# Tuning a helical minibinder against a sea star glutamyl-tRNA synthetase

The residue that catches the eye at this site is the target's lone tryptophan, accompanied by several leucines, an isoleucine and a tyrosine, with an aspartate and an arginine supplying charge. The target is the mitochondrial-like nondiscriminating glutamyl-tRNA synthetase EARS2 from Asterias amurensis, or possibly one domain of it.

Target sequence: MELTDEYLLRVLEARKNHISRIYDLCQPDYSYLWLRPDGRREDFIAVSENAEIILSEACQEIEGLPESVYEDVKELSAQLRRSSDRLQGVPYAVYMKILRLALSNLKRGASVAEMMSVLGKSEVVQRLNASLQSVVQDAT

Starting binder, 66 residues: MSSREEIMERIIKLLRKLVRIVERAIRRNKGINGEERKRLENFLDWLKDEVEDLEAMLKRFRRRSQ

In silico complex, binder last:
Amino acid sequence: MELTDEYLLRVLEARKNHISRIYDLCQPDYSYLWLRPDGRREDFIAVSENAEIILSEACQEIEGLPESVYEDVKELSAQLRRSSDRLQGVPYAVYMKILRLALSNLKRGASVAEMMSVLGKSEVVQRLNASLQSVVQDAT
Amino acid sequence: MSSREEIMERIIKLLRKLVRIVERAIRRNKGINGEERKRLENFLDWLKDEVEDLEAMLKRFRRRSQ
Repeated sequence: MELTDEYLLRVLEARKNHISRIYDLCQPDYSYLWLRPDGRREDFIAVSENAEIILSEACQEIEGLPESVYEDVKELSAQLRRSSDRLQGVPYAVYMKILRLALSNLKRGASVAEMMSVLGKSEVVQRLNASLQSVVQDAT
Repeated sequence: MSSREEIMERIIKLLRKLVRIVERAIRRNKGINGEERKRLENFLDWLKDEVEDLEAMLKRFRRRSQ
């Protein structure tokens, strides 16, 4: 991922009320800001046997959202809920765990919508697609 | 190199670039009022302090890793 001074300013603005020092952003909970996750198929399947369907729905829905939606965490949360509701038999909590894993390689942590807003559309789409490909498997 | 070390290096590099941008904005903006200039100077001082602290932490981290 490309790290720019503009991105750093976006991170600082988003987290200014939650950190006292920039070093706080070097902690593991914030690693998603600086490093792409390398989640494996087995990591996703351990969370849900429906991981492929979840990631496929998220990829399709998220790519369709305009950039302006990513600037509004409340609207993004609403869109994620609507995406989850389209999946029969998938609890919202499970849907969000898969997305959090895809964005951060963590099972718990920051709000998925907050992560998406800071990362921006292009990076979110990249991570979701990479996770979907990981779950589908490369070998035949 | 550990992922925390890599993150610290990347953040330090970005912060140094940001320091230069803010310094340039202060020097070249003749229309800036006194209150706005004070805010930018305070922000610049904070950035510089954070760079120094991160650099010190990175140096300490590298010594403990050797």

All structures and binding effects here are computed, and none has been measured.

The binder's first helix runs along target L3, D5, L8, C26 and W34, while its second covers target R21, I22 and Y23. Each trial mutates the current lead, initially this starting design.

## Trial 1: L14Y/K17R/F43E

In the first helix, binder L14 rests on target L3, T4 and L8, and K17 forms a salt bridge with target D5. F43, in the second, grazes target L9. The variant is predicted to bind more weakly. It has no reliable modelled placement, so blame is hard to assign, though polar groups near the target's leucines may be costly.

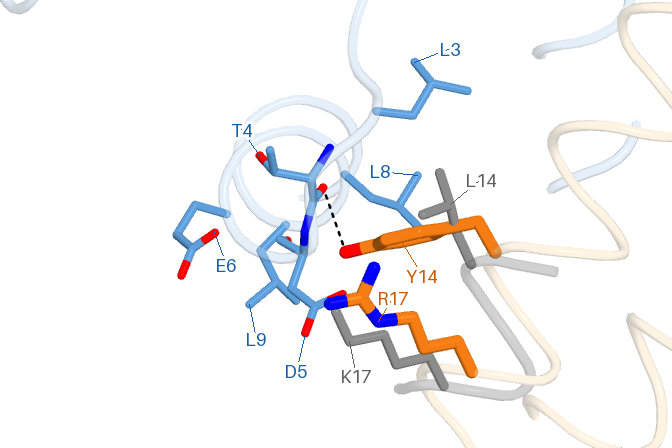
L14Y and K17R near target L3, T4, D5 and L8, with old side chains in gray, new ones in orange and target residues in blue. Throughout, dashed lines are the polar contacts of just the one model drawn; the text follows the consensus of the predictions, so the two can differ.

## Trial 2: L14M

This time the binder leucine against target L3, T4 and L8 changes alone. Predicted binding is about the same. Methionine keeps target L3 and L8 and trades T4 for W34, suggesting that one flexible hydrophobic residue can stand in for the other.

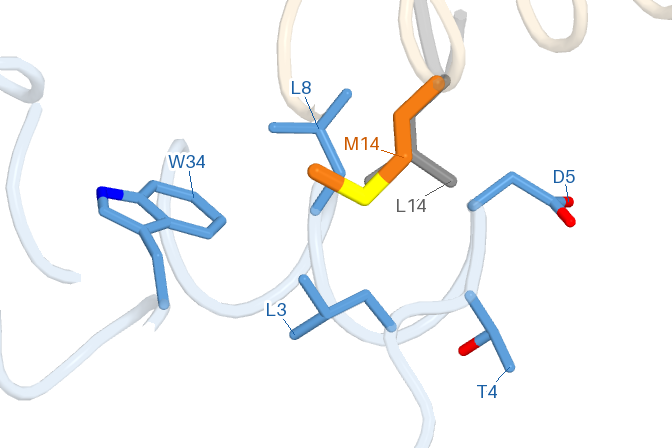
L14M with target L3, T4, L8 and W34.

## Trial 3: R4L/F43V/E50G

Binder R4 hydrogen-bonds to target Y23, and F43 skims target L9. Binder E50 pairs with target R21 and hydrogen-bonds to the backbone of target I22. Together the mutations are expected to hurt, and no dependable pose emerges. Lost polar contacts and a helix-loosening glycine are both plausible causes.

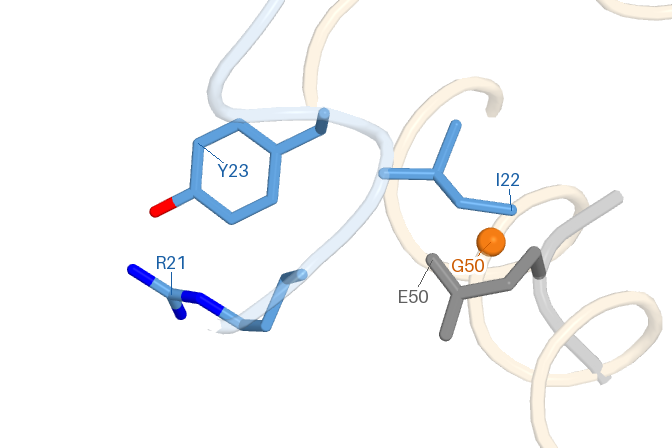
E50G with target R21, I22 and Y23.

## Trial 4: F43L

Binder F43 makes only glancing contact with target L9. Leucine comes out level in the prediction. It has no consistent target contact and, despite some contact shifts at binder L18 and E50, the ring appears dispensable.

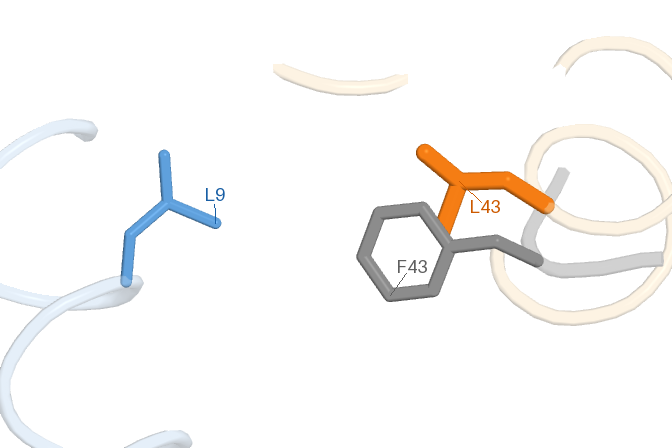
F43L beside target L9.

## Trial 5: I7M

Binder I7, early in the first helix, nestles against target C26, S31, W34 and L35. The mutation is expected neither to help nor to hurt. Methionine meets the same residues, so it probably offers equivalent hydrophobic cover.

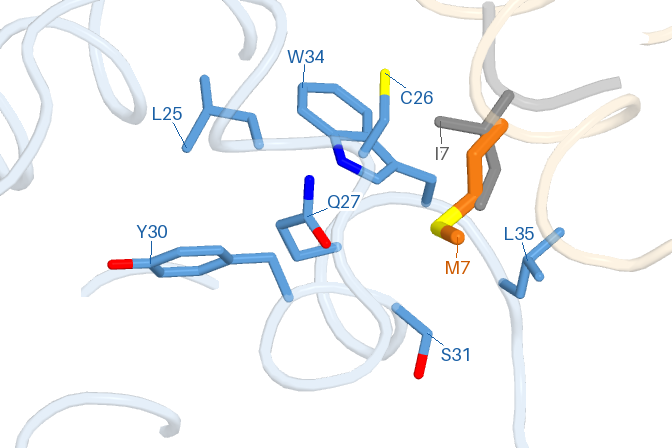
I7M among target C26, S31, W34 and L35.

## Trial 6: R10F/L15I/F43L

Binder R10 leans on target L3 and hydrogen-bonds to the backbone of target W34. Binder L15 touches target L8 and I22, and F43 brushes target L9. The set is predicted to destabilize the complex, and the geometry is uncertain. Since F43L alone is neutral, suspicion falls on losing the arginine or placing a β-branched residue at position 15.

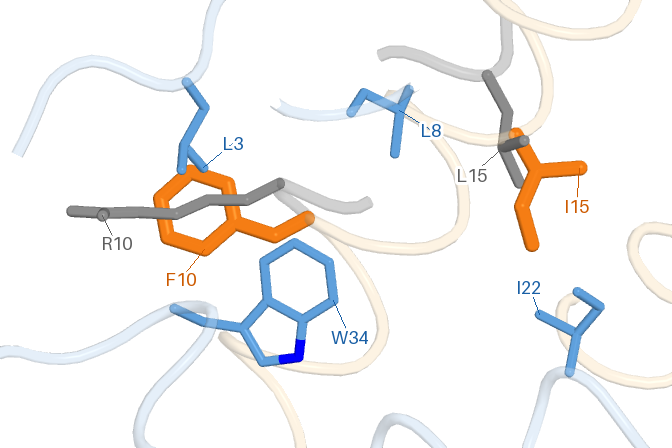
R10F and L15I with target L3, L8, I22 and W34.

## Trial 7: S3T

Binder S3, near the start of the first helix, only just reaches target L35. Predicted binding is essentially unchanged. Threonine makes the same marginal contact, so an extra methyl group seems too small to matter.

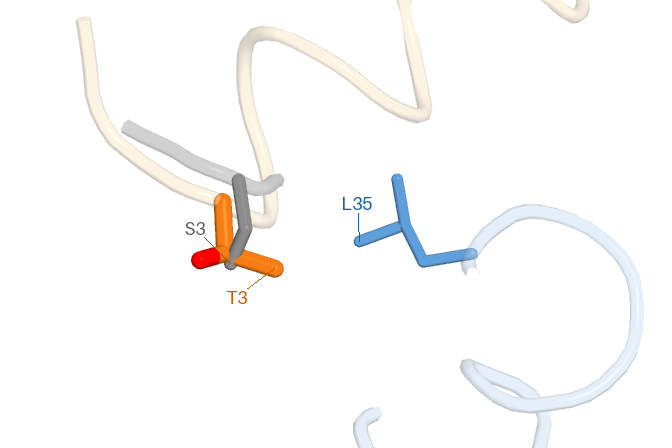
S3T beside target L35.

## Trial 8: I11R

Binder I11 sits against target W34. The arginine variant comes out behind in the prediction and cannot be placed with confidence. The likely problem is forcing a charge into hydrophobic surroundings, where it sheds water without gaining a partner.

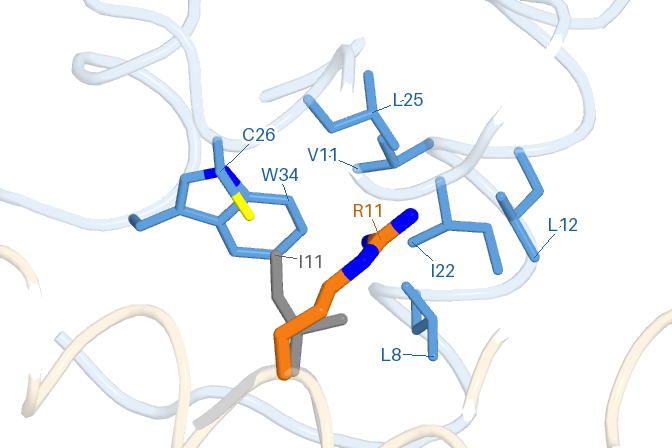
I11R laid onto the earlier design's pose, with target L8, L12, I22 and W34.

## Trial 9: M57Q

Binder M57, on the second helix, lies against target Y23. The variant is predicted to bind much more tightly and becomes the current lead.

Glutamine still rests on that tyrosine, and the gains appear elsewhere: binder R4 hydrogen-bonds to target Q27, R10 to the backbone of target M1, and binder D53 settles against target R21. An amide may suit a partly exposed position better than methionine, although the local contacts do not explain so large an effect.

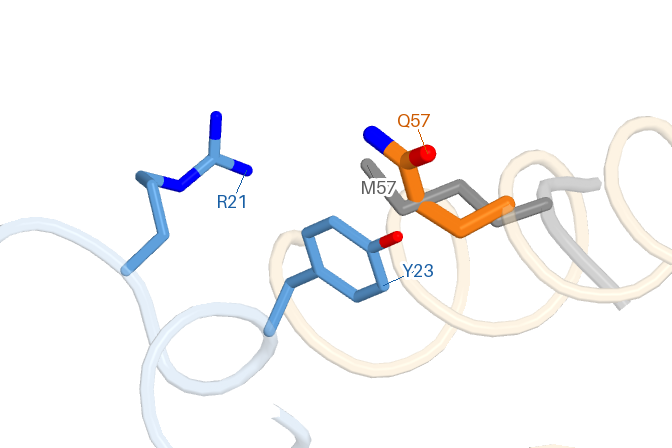
M57Q with target R21 and Y23.

## Trial 10: S3G/K17M/D49N

Binder S3 and D49 lightly touch target L35 and R21 respectively, while K17 forms its salt bridge with target D5. The variant comes out far behind in the prediction.

Binder M17 and N49 make no lasting contact. Binder E50 also loses its bridge to target R21, and R10 and W46 lose contacts too. Weakened charge pairing on both helices is a reasonable explanation, but no single mutation can be blamed.

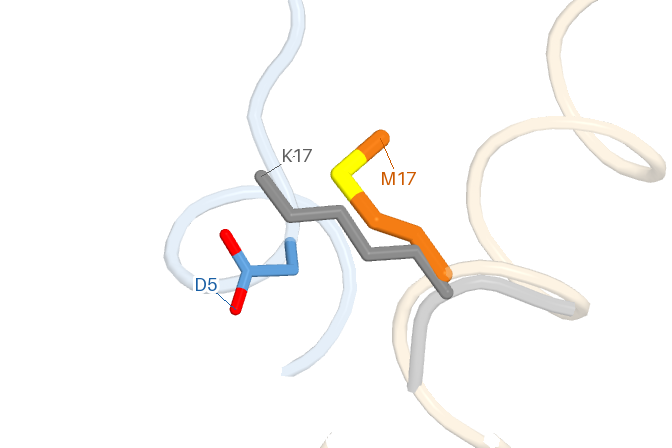
K17M beside target D5.

## Trial 11: R4Q/I11L/L14F

Binder R4 hydrogen-bonds to target Y23 and Q27, I11 touches target W34, and L14 covers target L3, T4 and L8. The prediction is roughly a tie, so none of these mutations is kept.

Binder L11 still meets the tryptophan, F14 spreads over target D5, L8, L9 and L12, and R10 gains a salt bridge to target D5. However, binder Q4 loses the hydrogen bonds, and I7 leaves target C26, S31 and L35. Gains in the middle of the helix may cancel losses near its start.

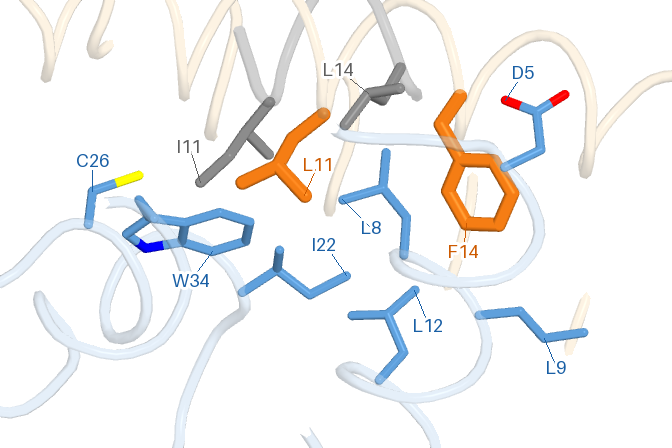
L14F and I11L with target D5, L8, L9, L12 and W34.

## Trial 12: I7V/I21F/L54Y

Binder I7 covers the patch around target W34, I21 touches target D5, and L54 fits against target I22 and Y23. The combination is predicted to destabilize the complex severely. With no trustworthy pose to inspect, one guess is that a new aromatic ring at position 21 or 54 crowds the interface.

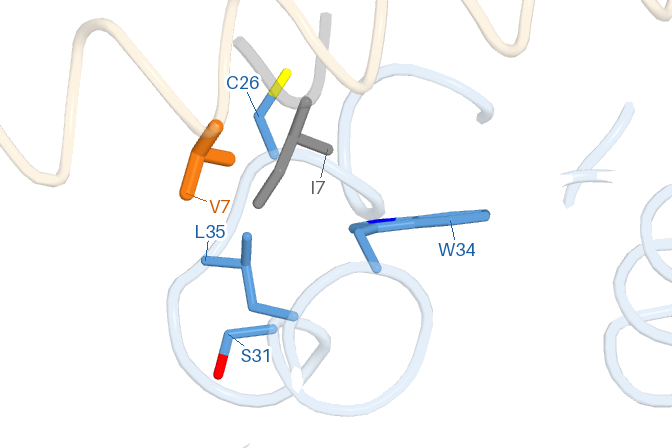
I7V with target C26, S31, W34 and L35.

## Trial 13: S3W/I7V/L14F

Binder S3 hardly reaches target L35, I7 covers target C26, S31, W34 and L35, and L14 lies on target L3, T4 and L8. This variant is predicted to bind far more tightly. It becomes the current lead, adding all three mutations to M57Q.

Binder W3 now spans target C26, P28, S31, W34 and L35, while the smaller V7 keeps only the tryptophan. Binder F14 again covers target D5, L8, L9 and L12, R10 bridges to target D5, and R4 gains a hydrogen bond to the backbone of target C26.

In trial 11, phenylalanine makes the same contacts, but position 7 gives up much of its patch. Here a large indole one helical turn away covers that surface, which may let both regions contribute. The individual contributions are not isolated.

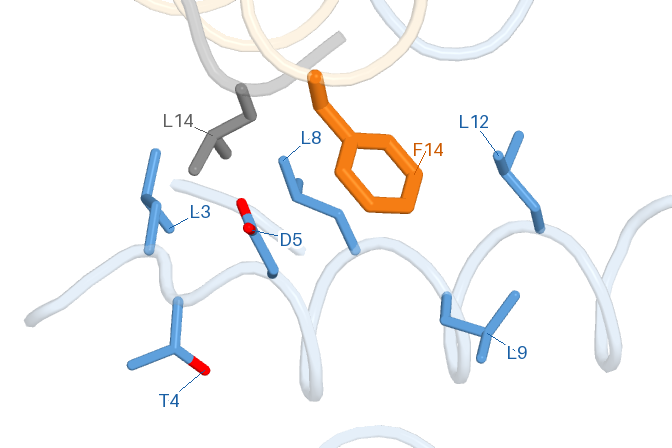
L14F with target L3, T4, D5, L8, L9 and L12.

## Trial 14: R10Y

Binder R10 now touches target L3 and L8, hydrogen-bonds to the L3 backbone and pairs with target D5. Tyrosine leaves predicted binding about where it is, and arginine stays.

The ring contacts target L3, T4, L8 and W34, with hydrogen bonds to the T4 and L8 backbone. These gains may offset losing both the arginine's salt bridge and the one between binder D53 and target R21.

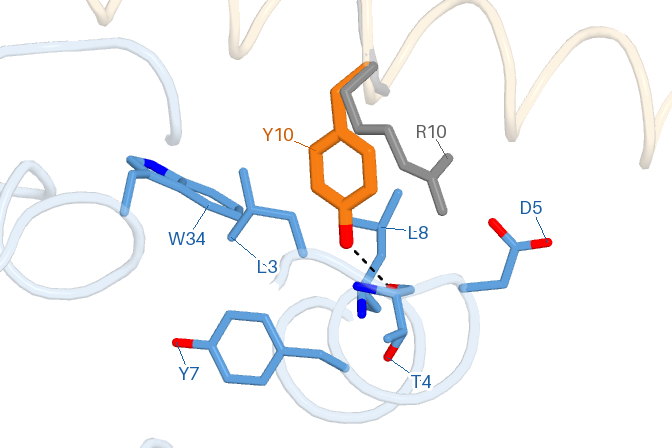
R10Y with target L3, T4, D5, L8 and W34.

## Trial 15: R4Q/E50S/Q66A

Binder R4 hydrogen-bonds to target Y23, Q27 and the C26 backbone. Binder E50 engages target R21 and I22, while the terminal Q66 has no regular partner. These mutations are expected to hurt.

Binder Q4 retains only the backbone bond, S50 merely touches target I22, and A66 stays free. Because R4Q also appears in a neutral combination, losing the glutamate's salt bridge and hydrogen bond is the likelier cause, though this is not established.

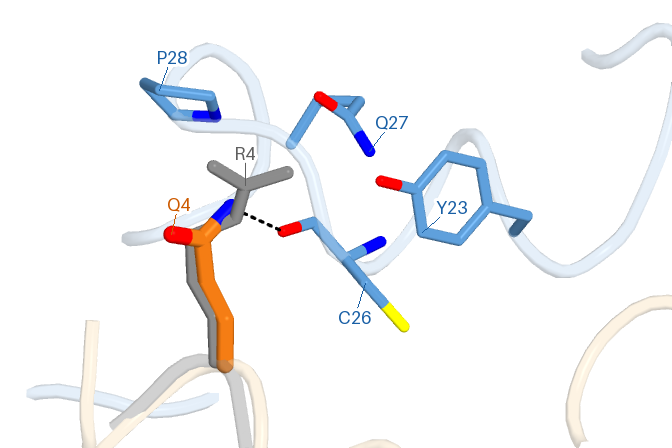
R4Q with target Y23, C26, Q27 and P28.

## Trial 16: I11N

Binder I11 still rests on target W34. With asparagine, the design is predicted to bind much more weakly, and no convincing complex is modelled. A long charged residue and a small neutral polar one both fare poorly here, which points to a need for hydrophobicity.

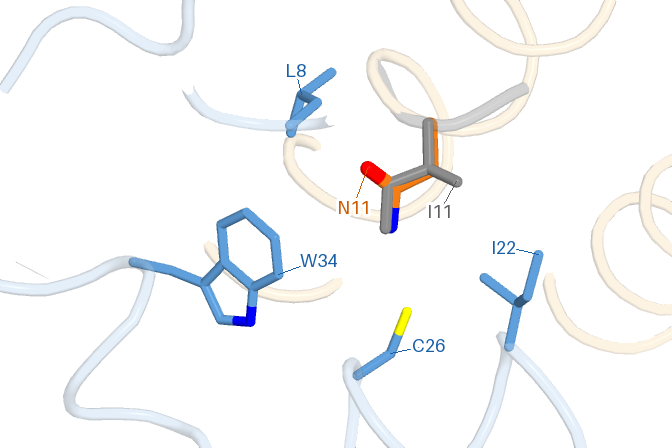
I11N laid onto the earlier design's pose, with target L8, I22, C26 and W34.

## Trial 17: L15S/K17M/D53E

Binder L15 contacts target I22, while K17 and D53 form salt bridges with target D5 and R21 respectively. The variant falls far behind in the prediction.

Binder S15 no longer holds onto the target, and M17 and E53 touch their partners without salt bridges. Losing hydrophobic contact and charge pairing together probably accounts for the drop. Even the charge-preserving D53E does not keep its bridge in this setting.

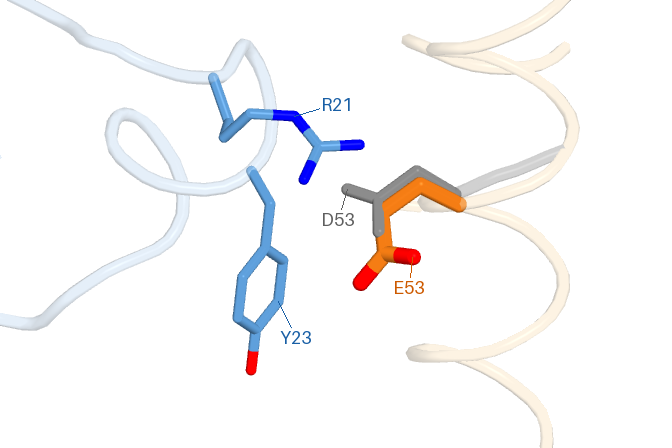
D53E with target R21 and Y23.

## Trial 18: F14H

Binder F14 lies across target D5, L8, L9 and L12. Histidine is predicted to destabilize the complex.

It hydrogen-bonds to target D5 and the L3 backbone but abandons target L9 and L12, and binder R10 loses its salt bridge. The new polar contacts apparently do not repay the lost cover over the leucines.

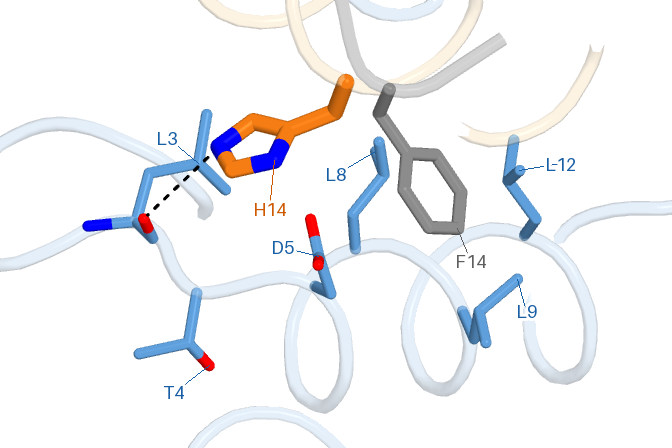
F14H with target L3, D5, L8, L9 and L12.

## The best design and what the predictions favor

The best design overall comes from trial 13. It carries S3W/I7V/L14F/M57Q, has a confidently modelled interface and is predicted to bind far more tightly than the start.

Final sequence: MSWREEVMERIIKFLRKLVRIVERAIRRNKGINGEERKRLENFLDWLKDEVEDLEAQLKRFRRRSQ

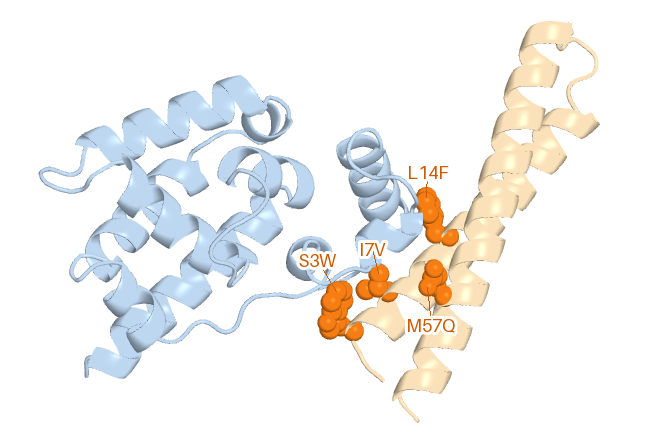
The whole final complex, with the target in pale blue, the binder in pale orange and side chains that differ from the start as orange spheres.

The predictions favor a hydrophobic stripe along the binder's first helix. Position 11 needs a nonpolar side chain against target W34, and position 14 does better with phenylalanine than histidine over target L8, L9 and L12. Alongside that phenylalanine, tryptophan at 3 and valine at 7 suit the patch around target C26, W34 and L35. Binder M8, L15, W46 and L54 complete the cover around target I22 and Y23.

Around that core, the predictions favor polar partners: binder R4 and especially Q57 at target Y23, K17 opposite target D5, and E50 and D53 opposite target R21. Support for these charged residues comes only from combined mutations. Position 10 accepts arginine or tyrosine, and position 43 phenylalanine or leucine.

The clearest things to avoid are polar or charged residues at 11 and trading the leucine cover at 14 for hydrogen bonds. Combinations that remove K17 or E50, alter L15, or put aromatic rings at 21 and 54 are also predicted to weaken binding.